# Pairing a minibinder with the strand edge and helical face of RsbW

An exposed β-strand edge poses a particular chemical problem. Its backbone offers hydrogen bonds, but water already satisfies them, so a partner generally needs well-fitted side chains to make the exchange worthwhile. The anti-sigma B factor RsbW, from the Terrabacteria group, presents such an edge beside a helix, with charged and nonpolar residues close together.

Target sequence: MSPEEFQVVELRIPNKPEYVSVARLTLSGIASRMNFSYDEVEDLKIAIAEACTNAIQHAYGKDKGIEEEVIIRYLINPQKLIIEVQDKGRGFDPDIIGKGPPGLDTEGGLGIFLIKALVDEVKFKVNKEGGTQVQMIKYRKE

Starting minibinder, 89 residues long: EEEDKPIFKLRFTIEESEDEGGTPIIRVRIHLDPDDDDDDDDDLALFVIFDILEYVEEDFGDDDDVEVDIRVYINSDNGEEIKINFDDN

Here is the predicted structure of the unmutated complex.
Amino acid sequence: MSPEEFQVVELRIPNKPEYVSVARLTLSGIASRMNFSYDEVEDLKIAIAEACTNAIQHAYGKDKGIEEEVIIRYLINPQKLIIEVQDKGRGFDPDIIGKGPPGLDTEGGLGIFLIKALVDEVKFKVNKEGGTQVQMIKYRKE
Amino acid sequence: EEEDKPIFKLRFTIEESEDEGGTPIIRVRIHLDPDDDDDDDDDLALFVIFDILEYVEEDFGDDDDVEVDIRVYINSDNGEEIKINFDDN
């Protein structure tokens, strides 16, 4: 992990599309207070929505009321904003992300390629216990 | 490095439940972890809290078939968690 110090906001939402708006609203508030431009905030909102939608589509079964959630972390310092979207599903093959069926294709769903166009860096991490983390990084311009 | 945990300033958890008689329940848990940091972080936390609560009120507060349960937990300097419950209208 980075040796840099971060302030962290963590959001845990149910695995349902209607809660993606919470992630976008939280991001909008954070990015605006970090003095990102309006266009940068809008780009970040699109990127986080795509990441959350992908996590919801790939991660979870039907066990309501149990730890079926998407975890979003906003890591904040004066130089950059890091957004991490993590699913804790019952496991899916990380090799299928970006290689899945046509409906899960990153090209057809405005997936990873769209995210790459909207942020400065994108990284994927596979957790030991299953699940996938997408890390998006946007640097502040000075 | 088995636990690479960031220091949380603010954590929101939104959960759905139906354990009691089939009535849907939206639970919003808000944990504040006031580290020894400066005052500017408190403004961010309040802004985010109000945004999330407003979203929950607009999308779920008017639905008679859904109960909304909002609880705020404040983690004190000595590691104690202070629970503050308030009912949503």
């Amino acid at each position: 992990m980075s040796p840099e110090e971060f302030q962290v906001v963590e959001l845990r939402i149910p695995n349902k599309p209607e809660y993606v708006s919470v992630a976008r609203l939280t991001l909008s508030g954070i990015a605006s207070r970090m003095n990102f431009s309006y266009d940068e905030v809008e780009d970040l909102k699109i990127a986080i929505a795509e990441a959350c939608t992908n996590a919801i589509q790939h991660a979870y079964g039907k066990d309501k009321g149990i730890e079926e959630e998407v975890i979003i972390r906003y890591l904040i310092n004066p130089q950059k904003l890091i957004i991490e979207v993590q699913d804790k599903g019952r496991g899916f093959d990380p090799d299928i992300i970006g290689k899945g069926p046509p409906g899960l294709d990153t090209e057809g769903g405005l997936g990873i390629f769209l995210i790459k166009a909207l942020v400065d860096e994108v990284k994927f991490k596979v957790n030991k216990e299953g699940g996938t983390q997408v890390q998006m990084i946007k640097y502040r311009k000075e | 490095e088995e636990e690479d945990k960031p220091i949380f300033k603010l954590r929101f958890t939104i959960e759905e439940s139906e354990d009691e008689g089939g009535t849907p329940i939206i639970r919003v848990r808000i944990h504040l972890d006031p580290d020894d940091d400066d005052d500017d972080d408190d403004d961010l936390a309040l802004f985010v809290i109000f945004d999330i609560l407003e979203y929950v009120e607009e999308d779920f507060g008017d639905d008679d078939d859904v109960e909304v349960d909002i609880r705020v937990y404040i983690n004190s300097d000595n590691g104690e968690e202070i629970k503050i419950n308030f009912d949503d209208n």

The binder's first strand pairs with target V8, E10 and R12, while its helix lies against the target's helical face around V22, T26 and I30. Below, residues belong to the binder unless marked as the target's. Each mutant is made from the running best, initially the starting design. All structures and binding changes come from computational prediction, and none is measured.

## L10I and L44M

The L10I and L44M mutant's engagement with the target likely remains steady. In the pairing strand, I10 keeps leucine's backbone hydrogen bonds to target V8 and E10 and its contact with target V9. In the helix, M44 rests on target I76 instead of I30, while F47 leaves target G29. These nonpolar exchanges appear roughly equivalent, and the starting design stays.

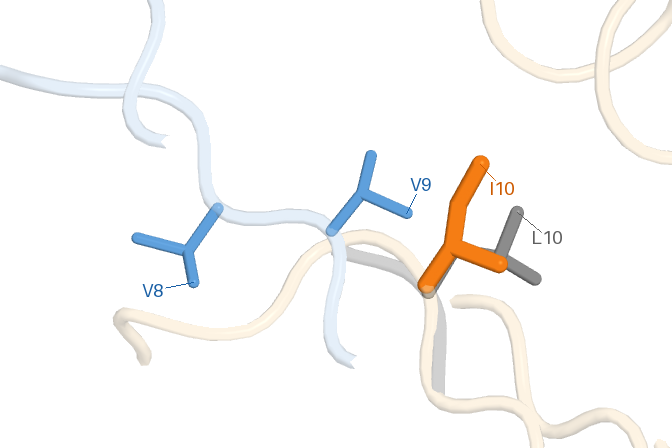
L10I beside target V8 and V9, with the old side chain gray, the new one orange and target residues blue. These views use one predicted model apiece and draw its polar contacts as dashes; some don't hold up in repeat predictions, and the text doesn't count them.

## L10I and E15R

Carrying L10I and E15R, the binder is predicted to bind like the running best. I10 again reproduces the leucine's contacts. Farther along the strand, E15 only grazes target P14, whereas R15 forms a salt bridge with target E69. Elsewhere, V48 loses contact with target T26. The new charge pair may be worth little in competition with water, and neither swap is kept.

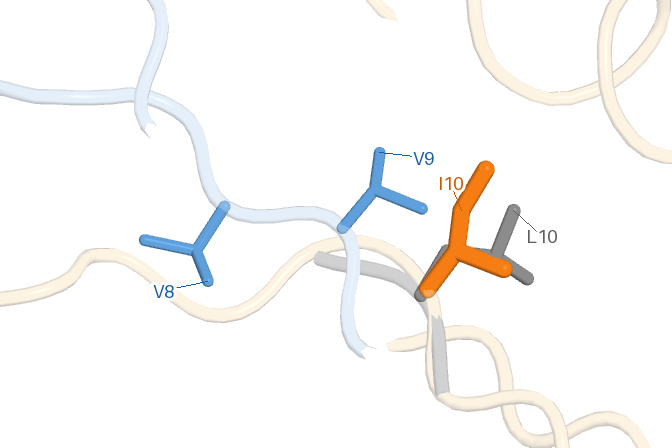
L10I with target V8 and V9.

## E1L and I26L

For E1L and I26L, the computed result is essentially unaltered binding. Position 1 has no lasting contact with the target in either form. In the second strand, L26 settles against target Y19, which isoleucine only brushes, while V48 separates from target T26. Gain and loss may offset each other, and the starting design remains the running best.

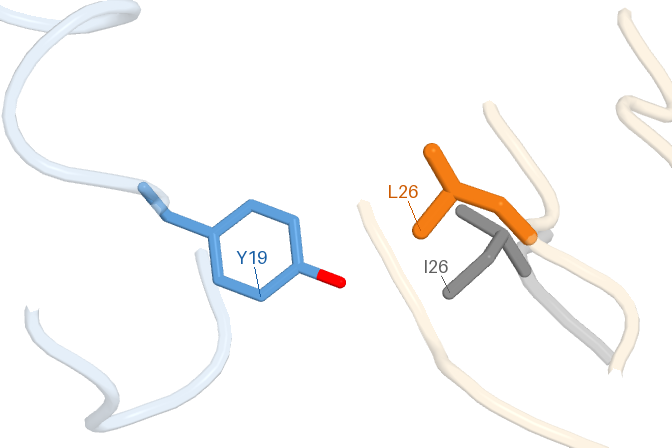
I26L next to target Y19.

## D4S, K9R and L10R

For D4S, K9R and L10R, the predicted binding verdict is unfavorable. The mutant cannot be placed reliably on the target, so only the old contacts offer clues. D4 is in a loop without steady contact, K9 bonds to target V8 through its backbone, and L10 lies against target V9. Putting a charge beside that valine is a plausible cost, although no swap is isolated. All are dropped.

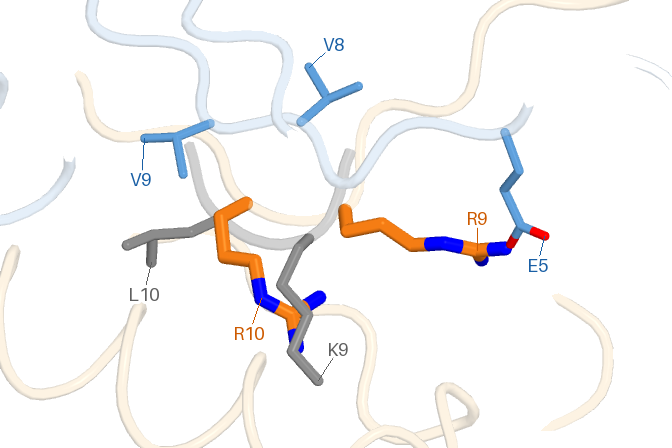
L10R and K9R with target E5, V8 and V9.

## L10I, R11L, E15N and E16N

Against the running best, the combination of L10I, R11L, E15N and E16N likely loses on binding by a wide margin, and is discarded. No dependable complex emerges. Originally, R11 forms a salt bridge with target E10, while E16 pairs with target K16 and hydrogen-bonds to target Y19. Neutral replacements cannot keep those charge pairs. This seems a likelier cause than the previously tolerated L10I or the change at peripheral position 15.

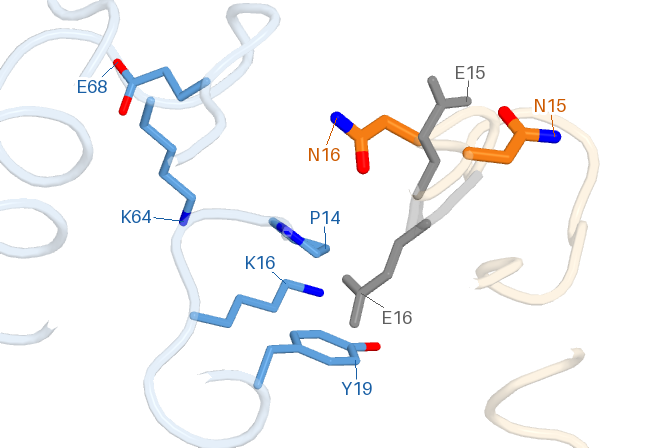
E16N and E15N among target P14, K16, Y19, K64 and E68.

## E1D and L10Q

E1D and L10Q leave the binder's predicted hold looser than that of the running best, with its placement uncertain. Because E1 makes no steady contact, suspicion falls on position 10. Glutamine puts a polar amide where leucine meets target V9, and shielding an amide from water without giving it a partner is usually costly. Neither swap is retained.

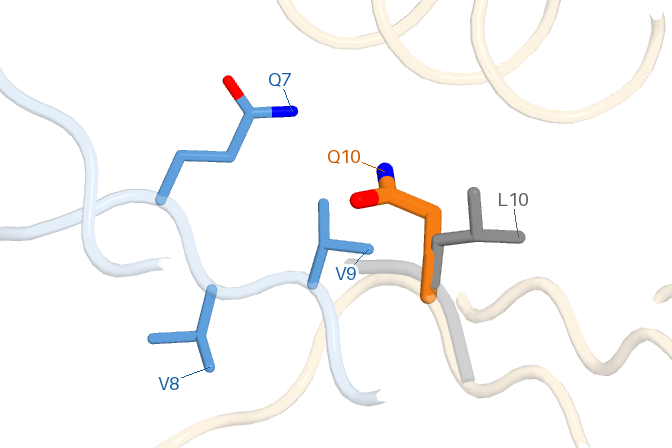
L10Q near target Q7, V8 and V9.

## L10F, I14M and F47W

With L10F, I14M and F47W, engagement with the target likely fades sharply. In the running best, L10 touches target V9, I14 nestles among target I13, P14, Y19 and V22, and the helix residue F47 covers target G29 and R33. The replacements are still hydrophobic but bulkier or longer, which suggests a problem of shape. Without a trustworthy bound structure it cannot be localized, and the mutant is set aside.

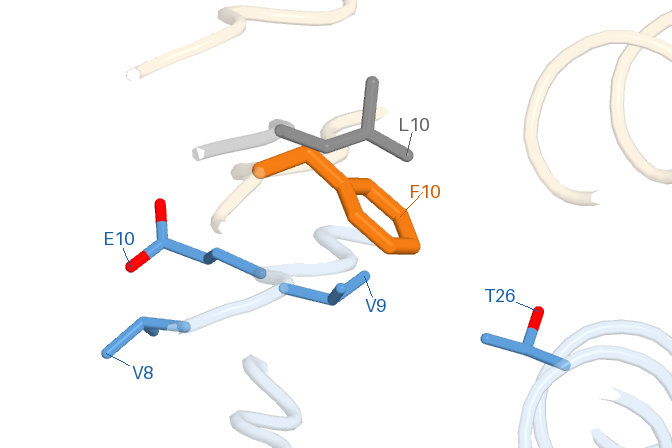
L10F with target V8, V9, E10 and T26, the mutant laid onto the earlier design's pose.

## K9L and L10I

Carrying K9L and L10I, the binder is expected to bind better than the running best. L9 preserves the backbone bond to target V8 and adds packing against target Q7. I10 stays on target V9 and bonds to target E10, though no longer to target V8, which gains I7 as a backbone partner. D51 reaches target L25, and V48 loses target T26.

Since L10I appears in earlier ties, K9L is the likelier contributor, perhaps by supplying a more compact nonpolar surface, although the swaps may cooperate. Both are carried forward.

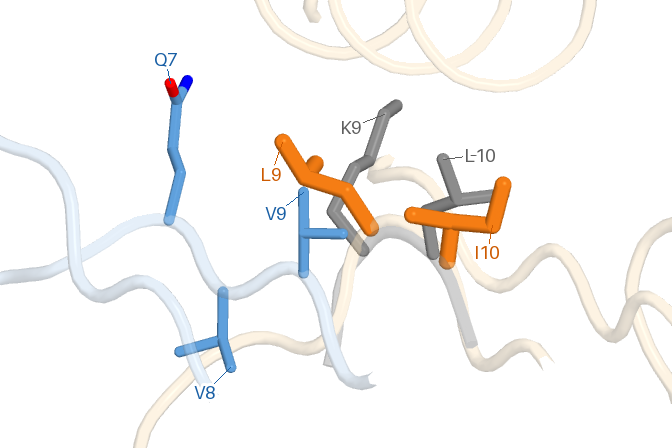
L10I and K9L along target Q7, V8 and V9.

## D4Y and I52V

Computed binding for D4Y and I52V is about unchanged. Where aspartate has no steady partner, Y4 lies on target F6 and L75, and neighboring K5 gains a backbone bond to target E4 and contact with target E5. In the helix, however, I52's packing against target V22 gives way to a glancing contact between V52 and target T26. The shorter side chain may cancel a gain in the loop. Neither swap is kept.

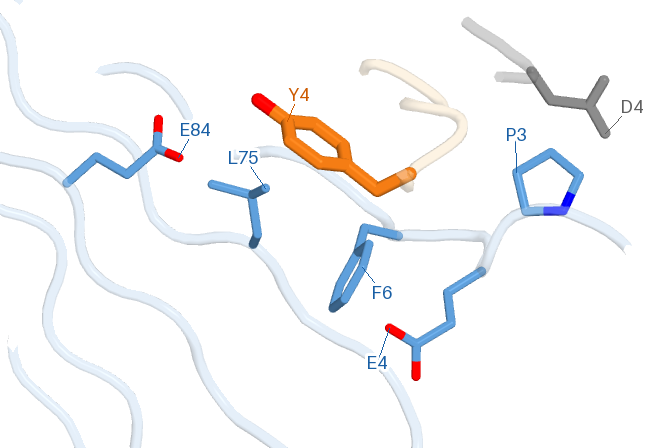
D4Y with target P3, E4, F6, L75 and E84, the old binder laid onto the new pose.

## P6V, I14L, I52V and Y55F

The modelled verdict on P6V, I14L, I52V and Y55F is unfavorable, and the running best stands. Beforehand, loop residue P6 touches target V8, while I14, I52 and Y55 converge on target V22. Y55 also hydrogen-bonds to the backbone of target E18, which a phenylalanine side chain cannot do. Reshaping this cluster may spoil its fit, but the mutant's position is too uncertain to tell.

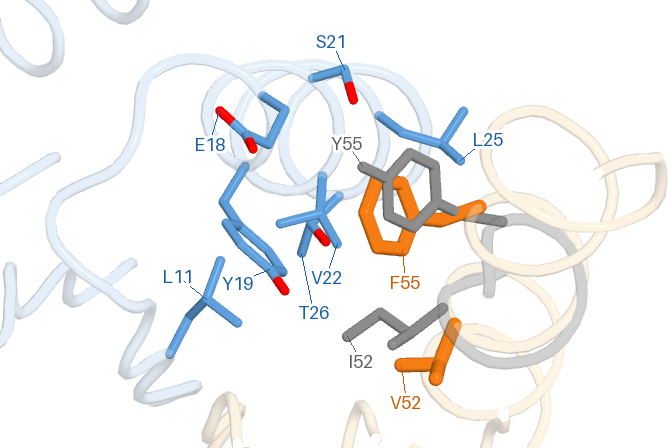
Y55F and I52V facing target residues including E18, S21, V22, L25 and T26.

## F8W and I14V

Against the running best, F8W with I14V likely loses heavily on binding, and both are dropped. F8 originally lies across target V8 and E10, and I14 fills the space where the target's strand meets its helix. Tryptophan could crowd the first site, and valine could underfill the second. No reliable complex is available to separate these possibilities.

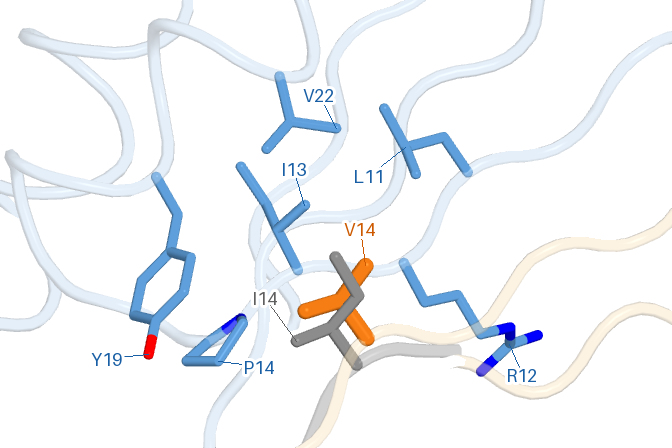
I14V amid target L11, R12, I13, P14, Y19 and V22.

## R11K, E16A and I26L

R11K, E16A and I26L leave the predicted hold far looser, with no well-defined bound arrangement. Lysine keeps the positive charge facing target E10, though with different geometry, and I26L is tolerated in an earlier mutant. Alanine, however, can make neither E16's salt bridge to target K16 nor its hydrogen bond to target Y19. E16A is therefore the leading suspect, consistent with the large loss in the mutant containing E16N. None is kept.

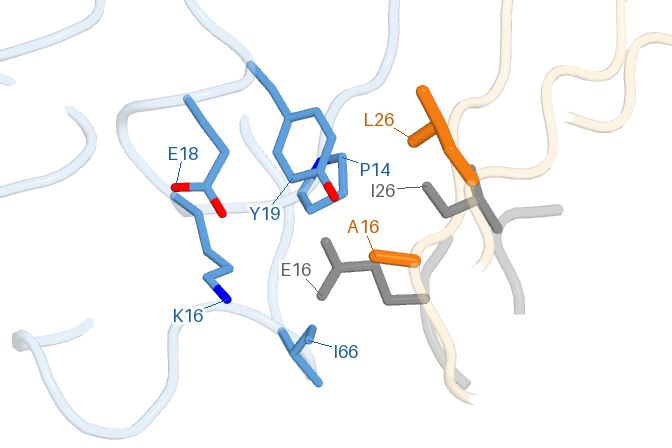
E16A and I26L with target P14, K16, E18, Y19 and I66.

## D4Y and F12I

The D4Y and F12I mutant's engagement with the target likely intensifies. The previously unengaged position 4 now meets target F6, V8 and L75, a nonpolar patch suited to an aromatic ring. K5 adds a backbone bond to target E4 and a salt bridge to target E5. I12 retains phenylalanine's backbone bonds to target E10 and R12 and its packing against target L11.

Meanwhile, I7 loses its bond to target V8, and F8 no longer lies on target V8 and E10. The added loop contacts plausibly outweigh these losses, though F12I may also help. This mutant becomes the running best.

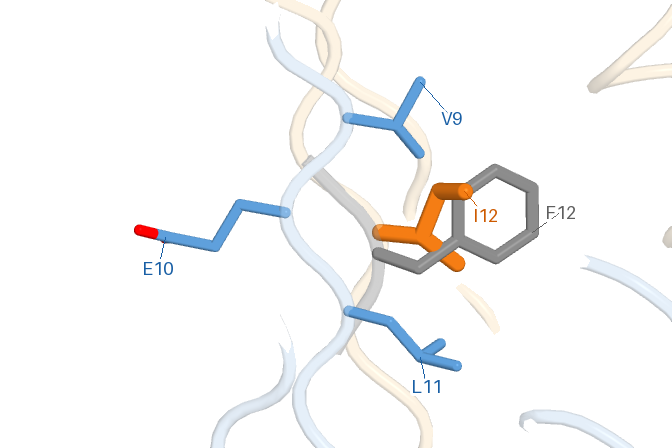
F12I beside target V9, E10 and L11.

## L9I, I12E and L44P

Carrying L9I, I12E and L44P, the binder is predicted to bind far worse and finds no convincing placement. In the running best, L9 now touches target V8, I12 target L11, and L44 target Q7. L9I is conservative, but glutamate brings a charge against the target's leucine, and proline tends to disrupt a helix. Either could explain the loss, and all the swaps are discarded.

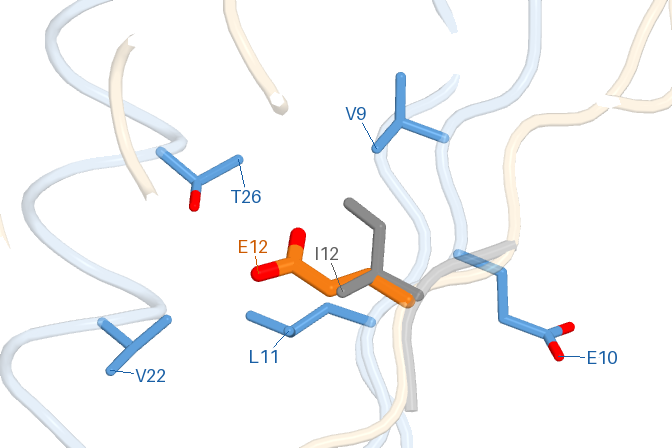
I12E with target V9, E10, L11, V22 and T26.

## E2Q, I7V, L9I and Y55I

For E2Q, I7V, L9I and Y55I, the computed result is tighter binding. Position 2 goes from no steady contact to skimming target E4. V7 keeps the backbone bond to target F6 and contact with target E5, but gives up packing against target F6 and Q7. I9 stays on target V8. Y55 by now packs only against target V22, whereas I55 also reaches target L25.

Elsewhere, R11 regains its salt bridge with target E10, I14 meets target L11, and I52 meets target T26. Closer helix packing and the strand preference of β-branched residues may both contribute. The swaps are carried forward together.

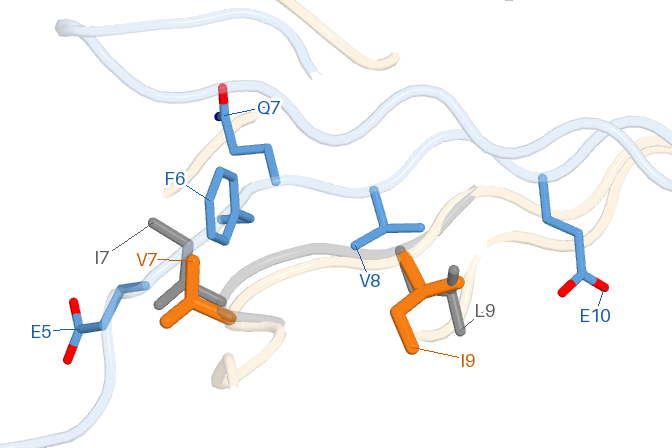
I7V and L9I along target E5, F6, Q7, V8 and E10.

## K5R, P6V and D63R

For K5R, P6V and D63R, the predicted binding verdict is favorable. R5 reproduces lysine's contacts, including backbone bonds to target E4 and F6 and the salt bridge to target E5. V6 rests against target V8, which proline by this stage scarcely reaches. V7 gains target Q7, I52 loses target T26, and loop position 63 has no steady contact before or after.

Valine may suit this extended loop better than proline, in which case the earlier loss involving P6V would reflect its companions or a different loop arrangement. No swap is isolated, and all are kept.

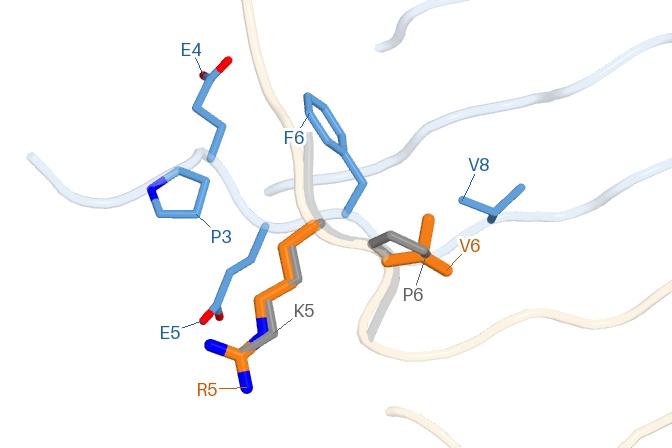
K5R and P6V with target P3, E4, E5, F6 and V8.

## The accumulated swaps

The overall best design carries E2Q, D4Y, K5R, P6V, I7V, K9I, L10I, F12I, Y55I and D63R. It is predicted to bind far better than the start, with a confidently modelled interface.

Final sequence: EQEYRVVFIIRITIEESEDEGGTPIIRVRIHLDPDDDDDDDDDLALFVIFDILEIVEEDFGDRDDVEVDIRVYINSDNGEEIKINFDDN

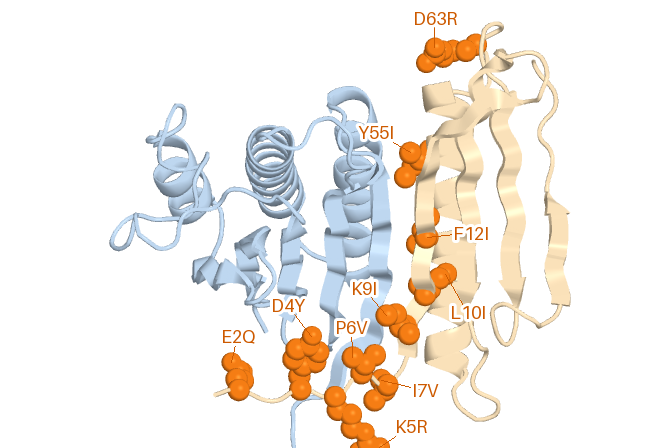
The whole final complex, with the target pale blue, the binder pale orange and side chains that differ from the start as orange spheres.

## What RsbW asks of a binder

The predictions favor extended backbone pairing along target E4 to R12, supported by nonpolar, β-branched side chains: valine at binder positions 6 and 7, and isoleucine at 9, 10, 12 and 14. At one end, they favor an aromatic residue at position 4 against target F6 and L75. Complementary charges line the pairing, positive at positions 5 and 11 for target E5 and E10, and negative at 16 for target K16. On the binder's helix, hydrophobic residues at 44, 47, 48, 55 and 60 cover the adjoining surface, with I55 against target V22, L25 and T26.

The predictions disfavor designs with polar or charged residues at 10 or 12, larger aromatics at 8, 10 or 47, proline at 44, or any tested replacement of I14 or E16. Because these swaps all come in combinations, each warning is an inference. The best-supported course is to preserve I14 and E16, keep the strand's packing face nonpolar, and extend contact along the target's edge.